# Editing an antibody Fv against Wag31

The target was cell wall synthesis protein Wag31 from Mycolicibacterium sp. GF69.

Target sequence (residues cited without a prefix): MADLERQLAEPRDAHDPGAGRHRLTAEEVHNVAFSKPPLFKRGYDEDEVDAFLERVETTLRDPSAAGGLKPADLDGLTFSKPPIGKRGYNEDEVDSFLRLIEIELTQRS

Starting Fv (heavy chain H:, light chain L:, each numbered sequentially): VH: QVQLKESGPGLVAPSQSLSITCTVSGFSLTLYAVNWIRQPPGKGLEWLGMITTFGIISYNSALKSRLSITKDNSKSQVFLKMNSLQTDDTARYYCARLQVKDRRILYFDYWGQGTLVTVSA VL: DIQMTQTTSSLSASLGDRVTISCRASHDVSNSLNWYQQKPDGTLKLLIYYTNNLHSGVPSRFSGSGSGTDYSLTISNLEQEDVATYFCQQYNFSPYTFGGGTKLEIK

Predicted complex (target, then binder):
Amino acid sequence: MADLERQLAEPRDAHDPGAGRHRLTAEEVHNVAFSKPPLFKRGYDEDEVDAFLERVETTLRDPSAAGGLKPADLDGLTFSKPPIGKRGYNEDEVDSFLRLIEIELTQRS
Amino acid sequence: QVQLKESGPGLVAPSQSLSITCTVSGFSLTLYAVNWIRQPPGKGLEWLGMITTFGIISYNSALKSRLSITKDNSKSQVFLKMNSLQTDDTARYYCARLQVKDRRILYFDYWGQGTLVTVSA
Amino acid sequence: DIQMTQTTSSLSASLGDRVTISCRASHDVSNSLNWYQQKPDGTLKLLIYYTNNLHSGVPSRFSGSGSGTDYSLTISNLEQEDVATYFCQQYNFSPYTFGGGTKLEIK
Repeated sequence: MADLERQLAEPRDAHDPGAGRHRLTAEEVHNVAFSKPPLFKRGYDEDEVDAFLERVETTLRDPSAAGGLKPADLDGLTFSKPPIGKRGYNEDEVDSFLRLIEIELTQRS
Repeated sequence: QVQLKESGPGLVAPSQSLSITCTVSGFSLTLYAVNWIRQPPGKGLEWLGMITTFGIISYNSALKSRLSITKDNSKSQVFLKMNSLQTDDTARYYCARLQVKDRRILYFDYWGQGTLVTVSA
Repeated sequence: DIQMTQTTSSLSASLGDRVTISCRASHDVSNSLNWYQQKPDGTLKLLIYYTNNLHSGVPSRFSGSGSGTDYSLTISNLEQEDVATYFCQQYNFSPYTFGGGTKLEIK
């Protein structure tokens, strides 16, 4: 957790001084994957996470589209547990990626 | 052309640390996660962990206390570090690209050739 | 952790044969199962993803099937290049786990 927060808060790469203005692209959102939880953990509902990420992709591709996301839309955002018999996404990974999304939306606003 | 190549120390003494570098080409580490898998001689494959496109690490819980995975996107390199080596950590270590379809179908579509690490006094 | 069992560790067959390699999961892996080929030099390649999807460039004599806990890889019309070890792998649960492998030889 602490290493992730440091990576997100600092310029992208001390070895790449031009990376201080990293922009999350729709392609990066499209390609993101989250691990599944171990046997005894449920995670976040995949359908809910995927639906939200589709809205993020749409916003990043066309900022003028109706229903575009703003940073405030991530305030209090949470996802249900998956239905019985289904696996969810790793919660920590999803939460970390949401922070990247929030940063990107703030930079665009 | 997608390629991955592991580079490691070959021989390491017990209790020391292992460092292996996976150098990739033909794709961006911001678009594809890289996984580490090892194979002890004459045995099967063991997934060690992965670093996601956004820099979060998922470790095999059995090895979590000894593993560190990092990357440098600008150098196209992923790094594996494992502490407190024992002789049963002797294995061929592979890095592999995780392909994702519809965010839910996950598979290792390209593998490095693997690098042998021998842990011996 | 989810155990993946390939009960046949070694298999010998003739050129042109049809063989089936079995893989059983300790828990329902919901078709989140892949097959890999490891050549004798140690190189690994993807054959089948998500139970039955043939990866690009893989000969059509390879096919996959199964559901729940029971899966299989079928190789029809065996060729010399099919000498390899075959591994199943699940990703429905972390950690991702592999079967013990099935070594195929041509007699």

Every structure and binding outcome described here was predicted by computation, not measured.

## H:R103->D and L:S94->G

H:R103, in CDR-H3, formed salt bridges with D50 and E57, hydrogen-bonded to the V29 backbone and lay against V32 and L53. L:S94, in CDR-L3, shared a backbone hydrogen bond with P37. Predicted affinity fell sharply, and the starting Fv remained the working design.

The mutant could not be placed reliably on the target. Aspartate near acidic residues probably caused repulsion, although glycine may also have loosened CDR-L3.

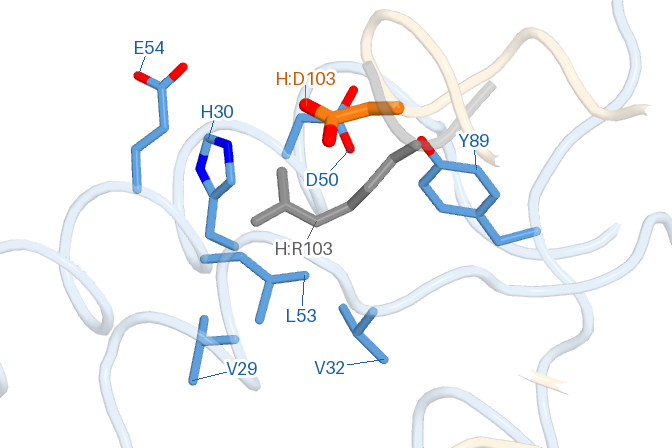
H:R103->D, with the old side chain gray, the new one orange and target residues, including V29, D50 and L53, blue. In every panel, a dashed line is a polar contact in that particular model; the description keeps to bonds found in a majority of the models.

## H:R104->N

H:R104, in CDR-H3, formed salt bridges with E46, D47 and D50, hydrogen-bonded to the E46 backbone and rested against Y89. The edit was expected to reduce affinity and was dropped.

Asparagine hydrogen-bonded to Y89, and H:S58 gained a bond to E93. These apparently could not replace a positive charge facing an acidic patch.

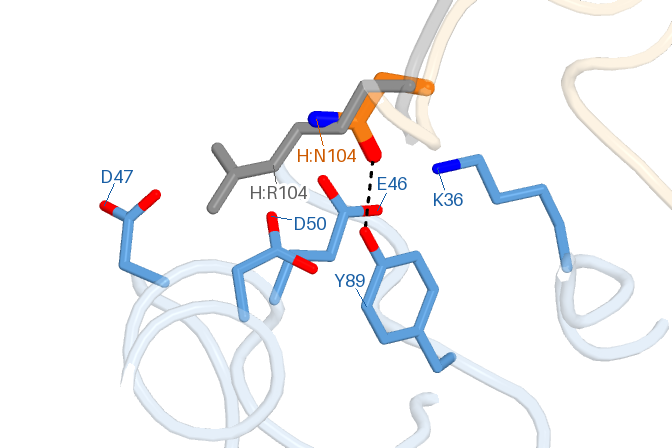
H:R104->N beside E46, D47, D50 and Y89.

## H:F54->L

H:F54, in CDR-H2, sat against V32, F34, E93, F97 and L100, a largely hydrophobic surface. With leucine, predicted affinity was far lower, so phenylalanine stayed.

No dependable binding arrangement emerged, leaving no contacts to explain the loss. Hydrophobicity alone seemed insufficient here.

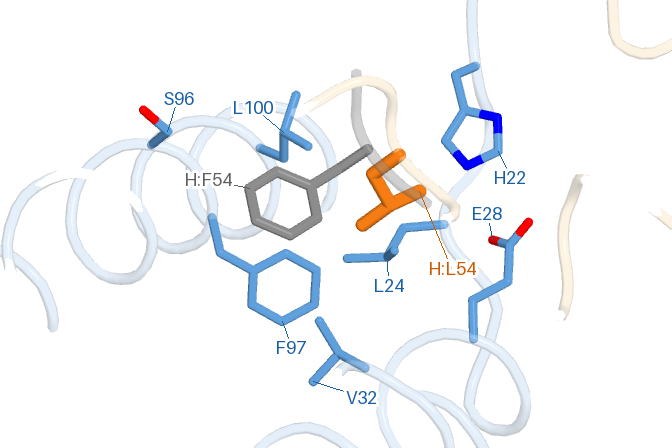
H:F54->L with L24, V32, F97 and L100.

## H:L31->E and L:F93->Y

H:L31, in CDR-H1, touched E27 and E28, while L:F93, in CDR-L3, touched L39 and R87. Predicted affinity fell, and neither edit was kept.

Tyrosine preserved the ring's contacts, but glutamate found no stable partner. The Fv shifted, and H:T30 lost its hydrogen bond to E28. Repulsion from E27 and E28 was a plausible cause, though the edits were not tested separately.

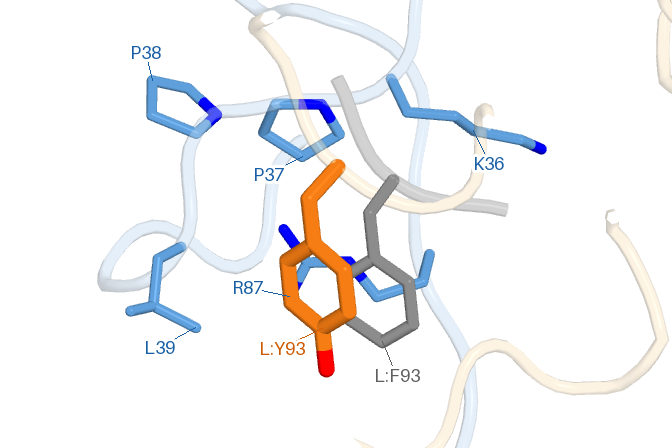
L:F93->Y near P38, L39 and R87.

## H:L31->W

This mutant replaced only the leucine lying against E27 and E28. Its predicted affinity was lower, and the working design stood.

Tryptophan reached E27 and N31, but the Fv moved and H:T30 again lost E28. The bulky indole may have been hard to fit without disturbing its neighbour.

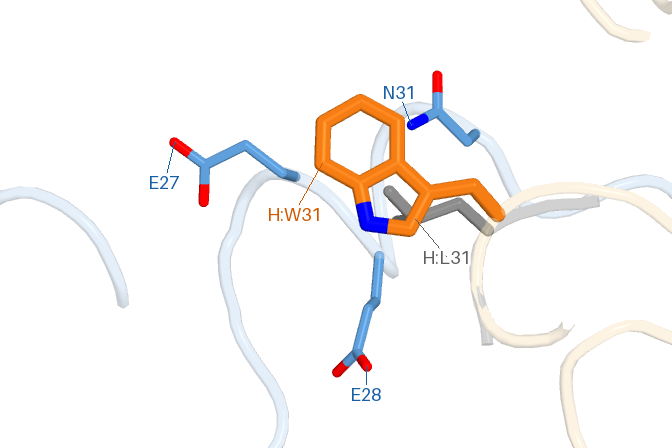
H:L31->W alongside E27, E28 and N31.

## H:R104->L and L:F93->W

H:R104 paired with the acidic E46, D47 and D50, and L:F93 leaned on L39 and R87. Together the edits were expected to reduce affinity greatly, and both were discarded.

The mutant's position on the target was uncertain. Losing the charge probably hurt, as with asparagine, but the larger light-chain ring could have contributed.

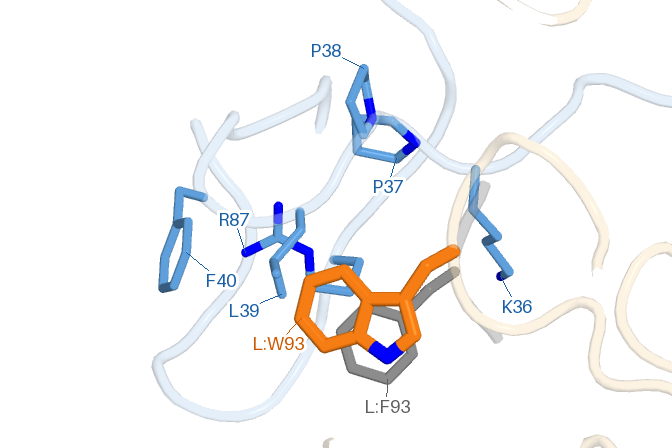
L:F93->W with L39, F40 and R87.

## H:F54->V

Valine replaced the ring that touched V32, F34, E93, F97 and L100. Predicted affinity rose, and this mutant became the working design.

The Fv repositioned, with valine retaining V32, F97 and L100 and reaching L24, E28 and V29. H:T53 gained a hydrogen bond to the E28 backbone, although the H:T30 bond to E28 and the H:R103 salt bridge to D50 disappeared. Given leucine's result, valine's compact, beta-branched shape probably mattered, letting the loop settle more snugly.

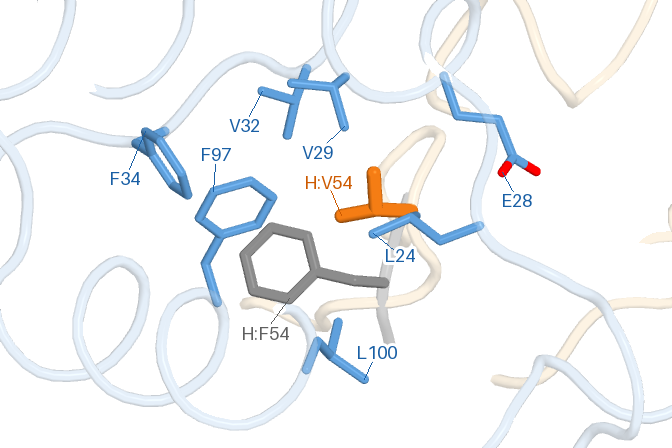
H:F54->V among L24, V29, V32, F97 and L100.

## H:I56->D

H:I56, also in CDR-H2, lay along E93, S96, F97 and L100. Predicted affinity was much lower than for the working design, so isoleucine was retained.

Aspartate only grazed those residues, the Fv shifted, and H:V54 lost V32. A short carboxylate probably covered the hydrophobic surface poorly and was repelled by E93.

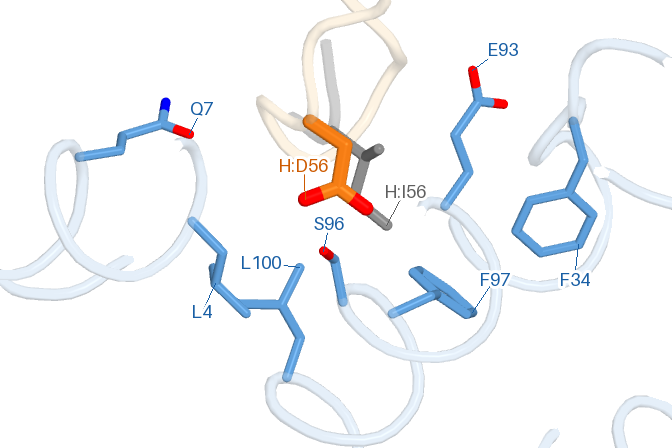
H:I56->D facing E93, S96, F97 and L100.

## H:L31->F

In the working design, H:L31 now rested only on E27. Phenylalanine left predicted affinity about the same and was not adopted.

The ring also touched E27, suggesting that its extra surface found little to do.

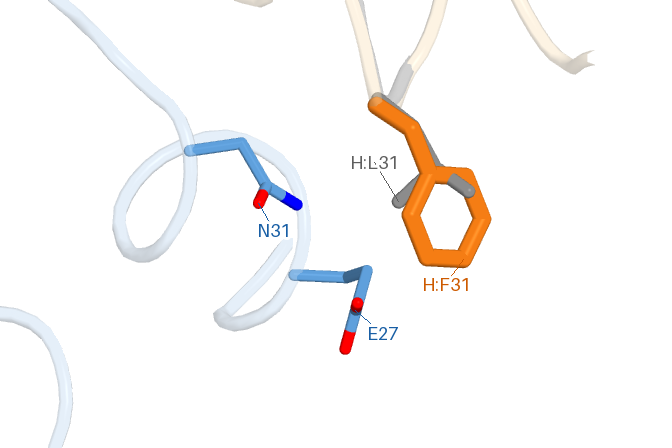
H:L31->F next to E27 and N31.

## H:V54->G

H:V54 nestled among L24, E28, V29, V32, F97 and L100. Removing its side chain was expected to reduce affinity, and valine stayed.

Glycine made only glancing contact, and the shifted Fv lost the contact between H:V100 and A33. The likely costs were uncovered hydrophobic surface and a more flexible loop.

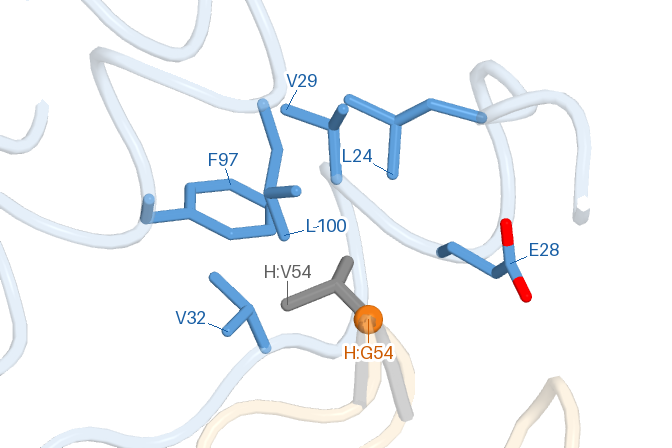
H:V54->G with L24, V29, V32 and F97.

## H:I56->V and H:I57->T

H:I56 contacted E93, S96, F97 and L100, whereas its CDR-H2 neighbour H:I57 had no consistent target partner. Predicted affinity was higher, and both edits joined the working design.

Valine kept E93, S96 and F97, while threonine merely brushed E93. H:S58 settled against E93 and H:R103 gained a hydrogen bond to the V32 backbone, though H:V54 lost L100. Smaller side chains may have helped the loop fit, but neither edit could be credited alone.

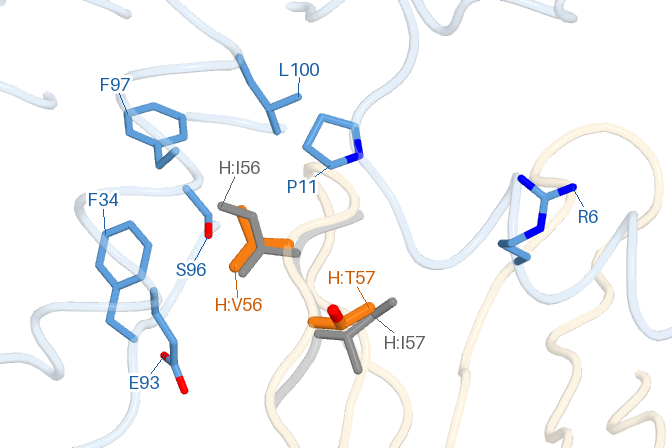
H:I56->V and H:I57->T near E93, S96 and F97.

## H:L31->N and H:S58->I

H:L31 touched E27, and H:S58, in CDR-H2, lay against E93 and hydrogen-bonded to it. Predicted affinity fell steeply, and the pair was rejected.

Asparagine scarcely reached E27 and N31. Isoleucine still touched E93 but lacked the hydroxyl for bonding. Hydrogen bonds from H:T30 to E27 and from framework H:N73 to E28 also vanished. These polar losses probably added up, with each edit's share unknown.

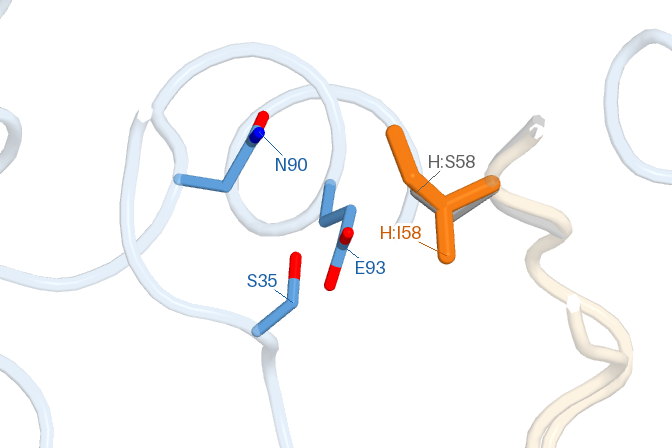
H:S58->I beside S35, N90 and E93.

## H:V54->L

H:V54 now contacted L24, E28, V29, V32 and F97. The mutant had far lower predicted affinity and was set aside.

Leucine kept L24, E28 and F97 but missed V29 and V32, while H:T30, H:T53 and H:V56 also lost contacts. Its poor showing in both backgrounds suggested a shape mismatch, since leucine branches farther from the backbone than valine and lacks phenylalanine's flatness.

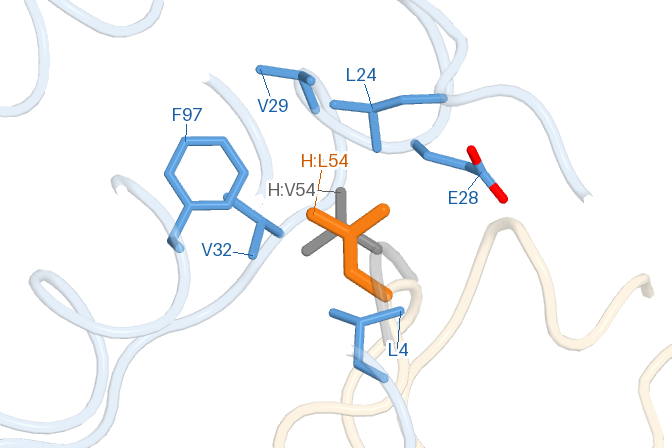
H:V54->L among L24, E28, V29, V32 and F97.

## H:L106->R and L:N92->W

H:L106, in CDR-H3, only skimmed A33 and F34. L:N92, in CDR-L3, hydrogen-bonded through its backbone to R87. Predicted affinity was essentially unchanged, and neither edit was carried forward.

Arginine bonded to the F34 backbone, and tryptophan kept the backbone bond while lying against K36 and R87. However, H:R103 lost V29, V32 and L53 as it regained D50. Gains and losses may have cancelled.

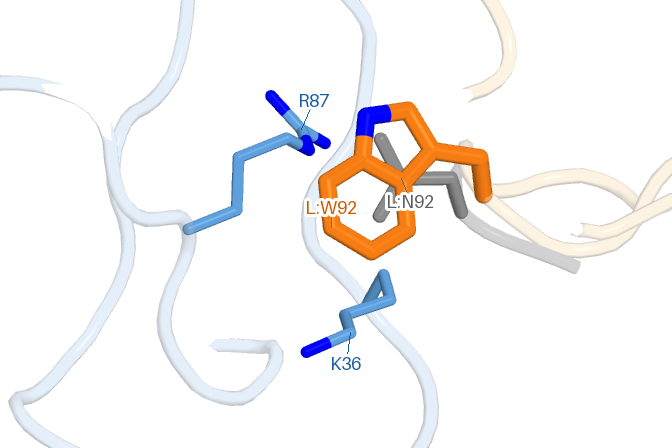
L:N92->W with K36 and R87.

## H:L31->I and H:R103->Y

H:L31 touched E27, while H:R103 hydrogen-bonded to the V29 and V32 backbones and rested on L53. These edits were expected to reduce affinity, so the working design was kept.

Isoleucine still touched E27. Tyrosine contacted H30, D50, L53 and E54 and bonded to E57, but arginine's backbone bonds were gone, as was the H:T30 bond to E27. Losing those bonds and the positive charge probably outweighed the new contacts, although an effect of isoleucine could not be excluded.

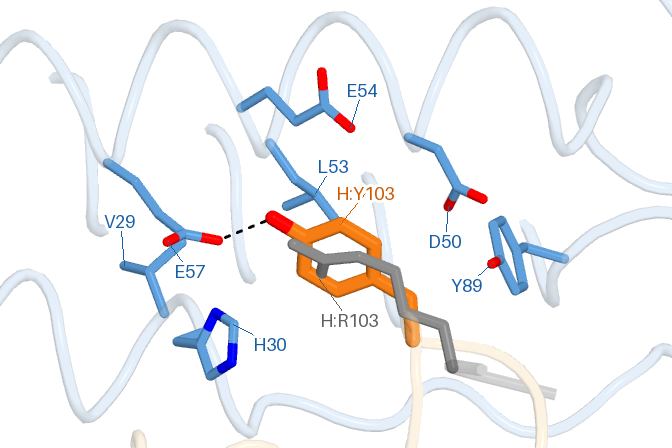
H:R103->Y near H30, D50, L53, E54 and E57.

## The resulting design

The best design carried H:F54->V, H:I56->V and H:I57->T, all in CDR-H2. Its predicted affinity was far higher than the starting Fv's, and its interface was modelled with confidence.

Final sequence: VH: QVQLKESGPGLVAPSQSLSITCTVSGFSLTLYAVNWIRQPPGKGLEWLGMITTVGVTSYNSALKSRLSITKDNSKSQVFLKMNSLQTDDTARYYCARLQVKDRRILYFDYWGQGTLVTVSA VL: DIQMTQTTSSLSASLGDRVTISCRASHDVSNSLNWYQQKPDGTLKLLIYYTNNLHSGVPSRFSGSGSGTDYSLTISNLEQEDVATYFCQQYNFSPYTFGGGTKLEIK

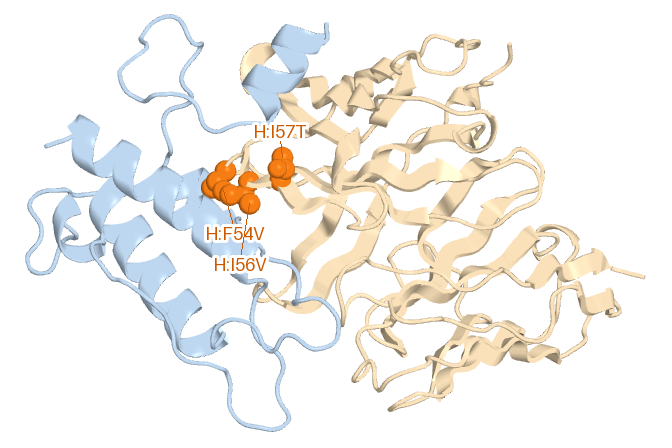
The whole final complex, with the target pale blue, the binder pale orange and side chains differing from the start as orange spheres.

## What Wag31 wanted from a binder

The predictions favored compact, beta-branched hydrophobic residues in CDR-H2. Valine was the best residue tried at H:54, against L24, V29, V32 and F97. Valine at H:56, against E93, S96 and F97, was favored together with threonine at H:57.

They also favored arginine at H:104, facing E46, D47 and D50. Paired edits gave less direct support for arginine at H:103, bonding to the target backbone, and serine at H:58, bonding to E93. H:31 accepted leucine or phenylalanine beside E27. In the light chain, L:N92, L:F93 and L:S94 held P37, L39 and R87 through backbone bonds and an aromatic ring, but their side-chain preferences were never isolated.

The predictions argued against leucine or glycine at H:54, tryptophan at H:31, aspartate at H:56 and loss of charge at H:104. More tentatively, they disfavored acidic side chains at H:31 and H:103, where the target was already negatively charged.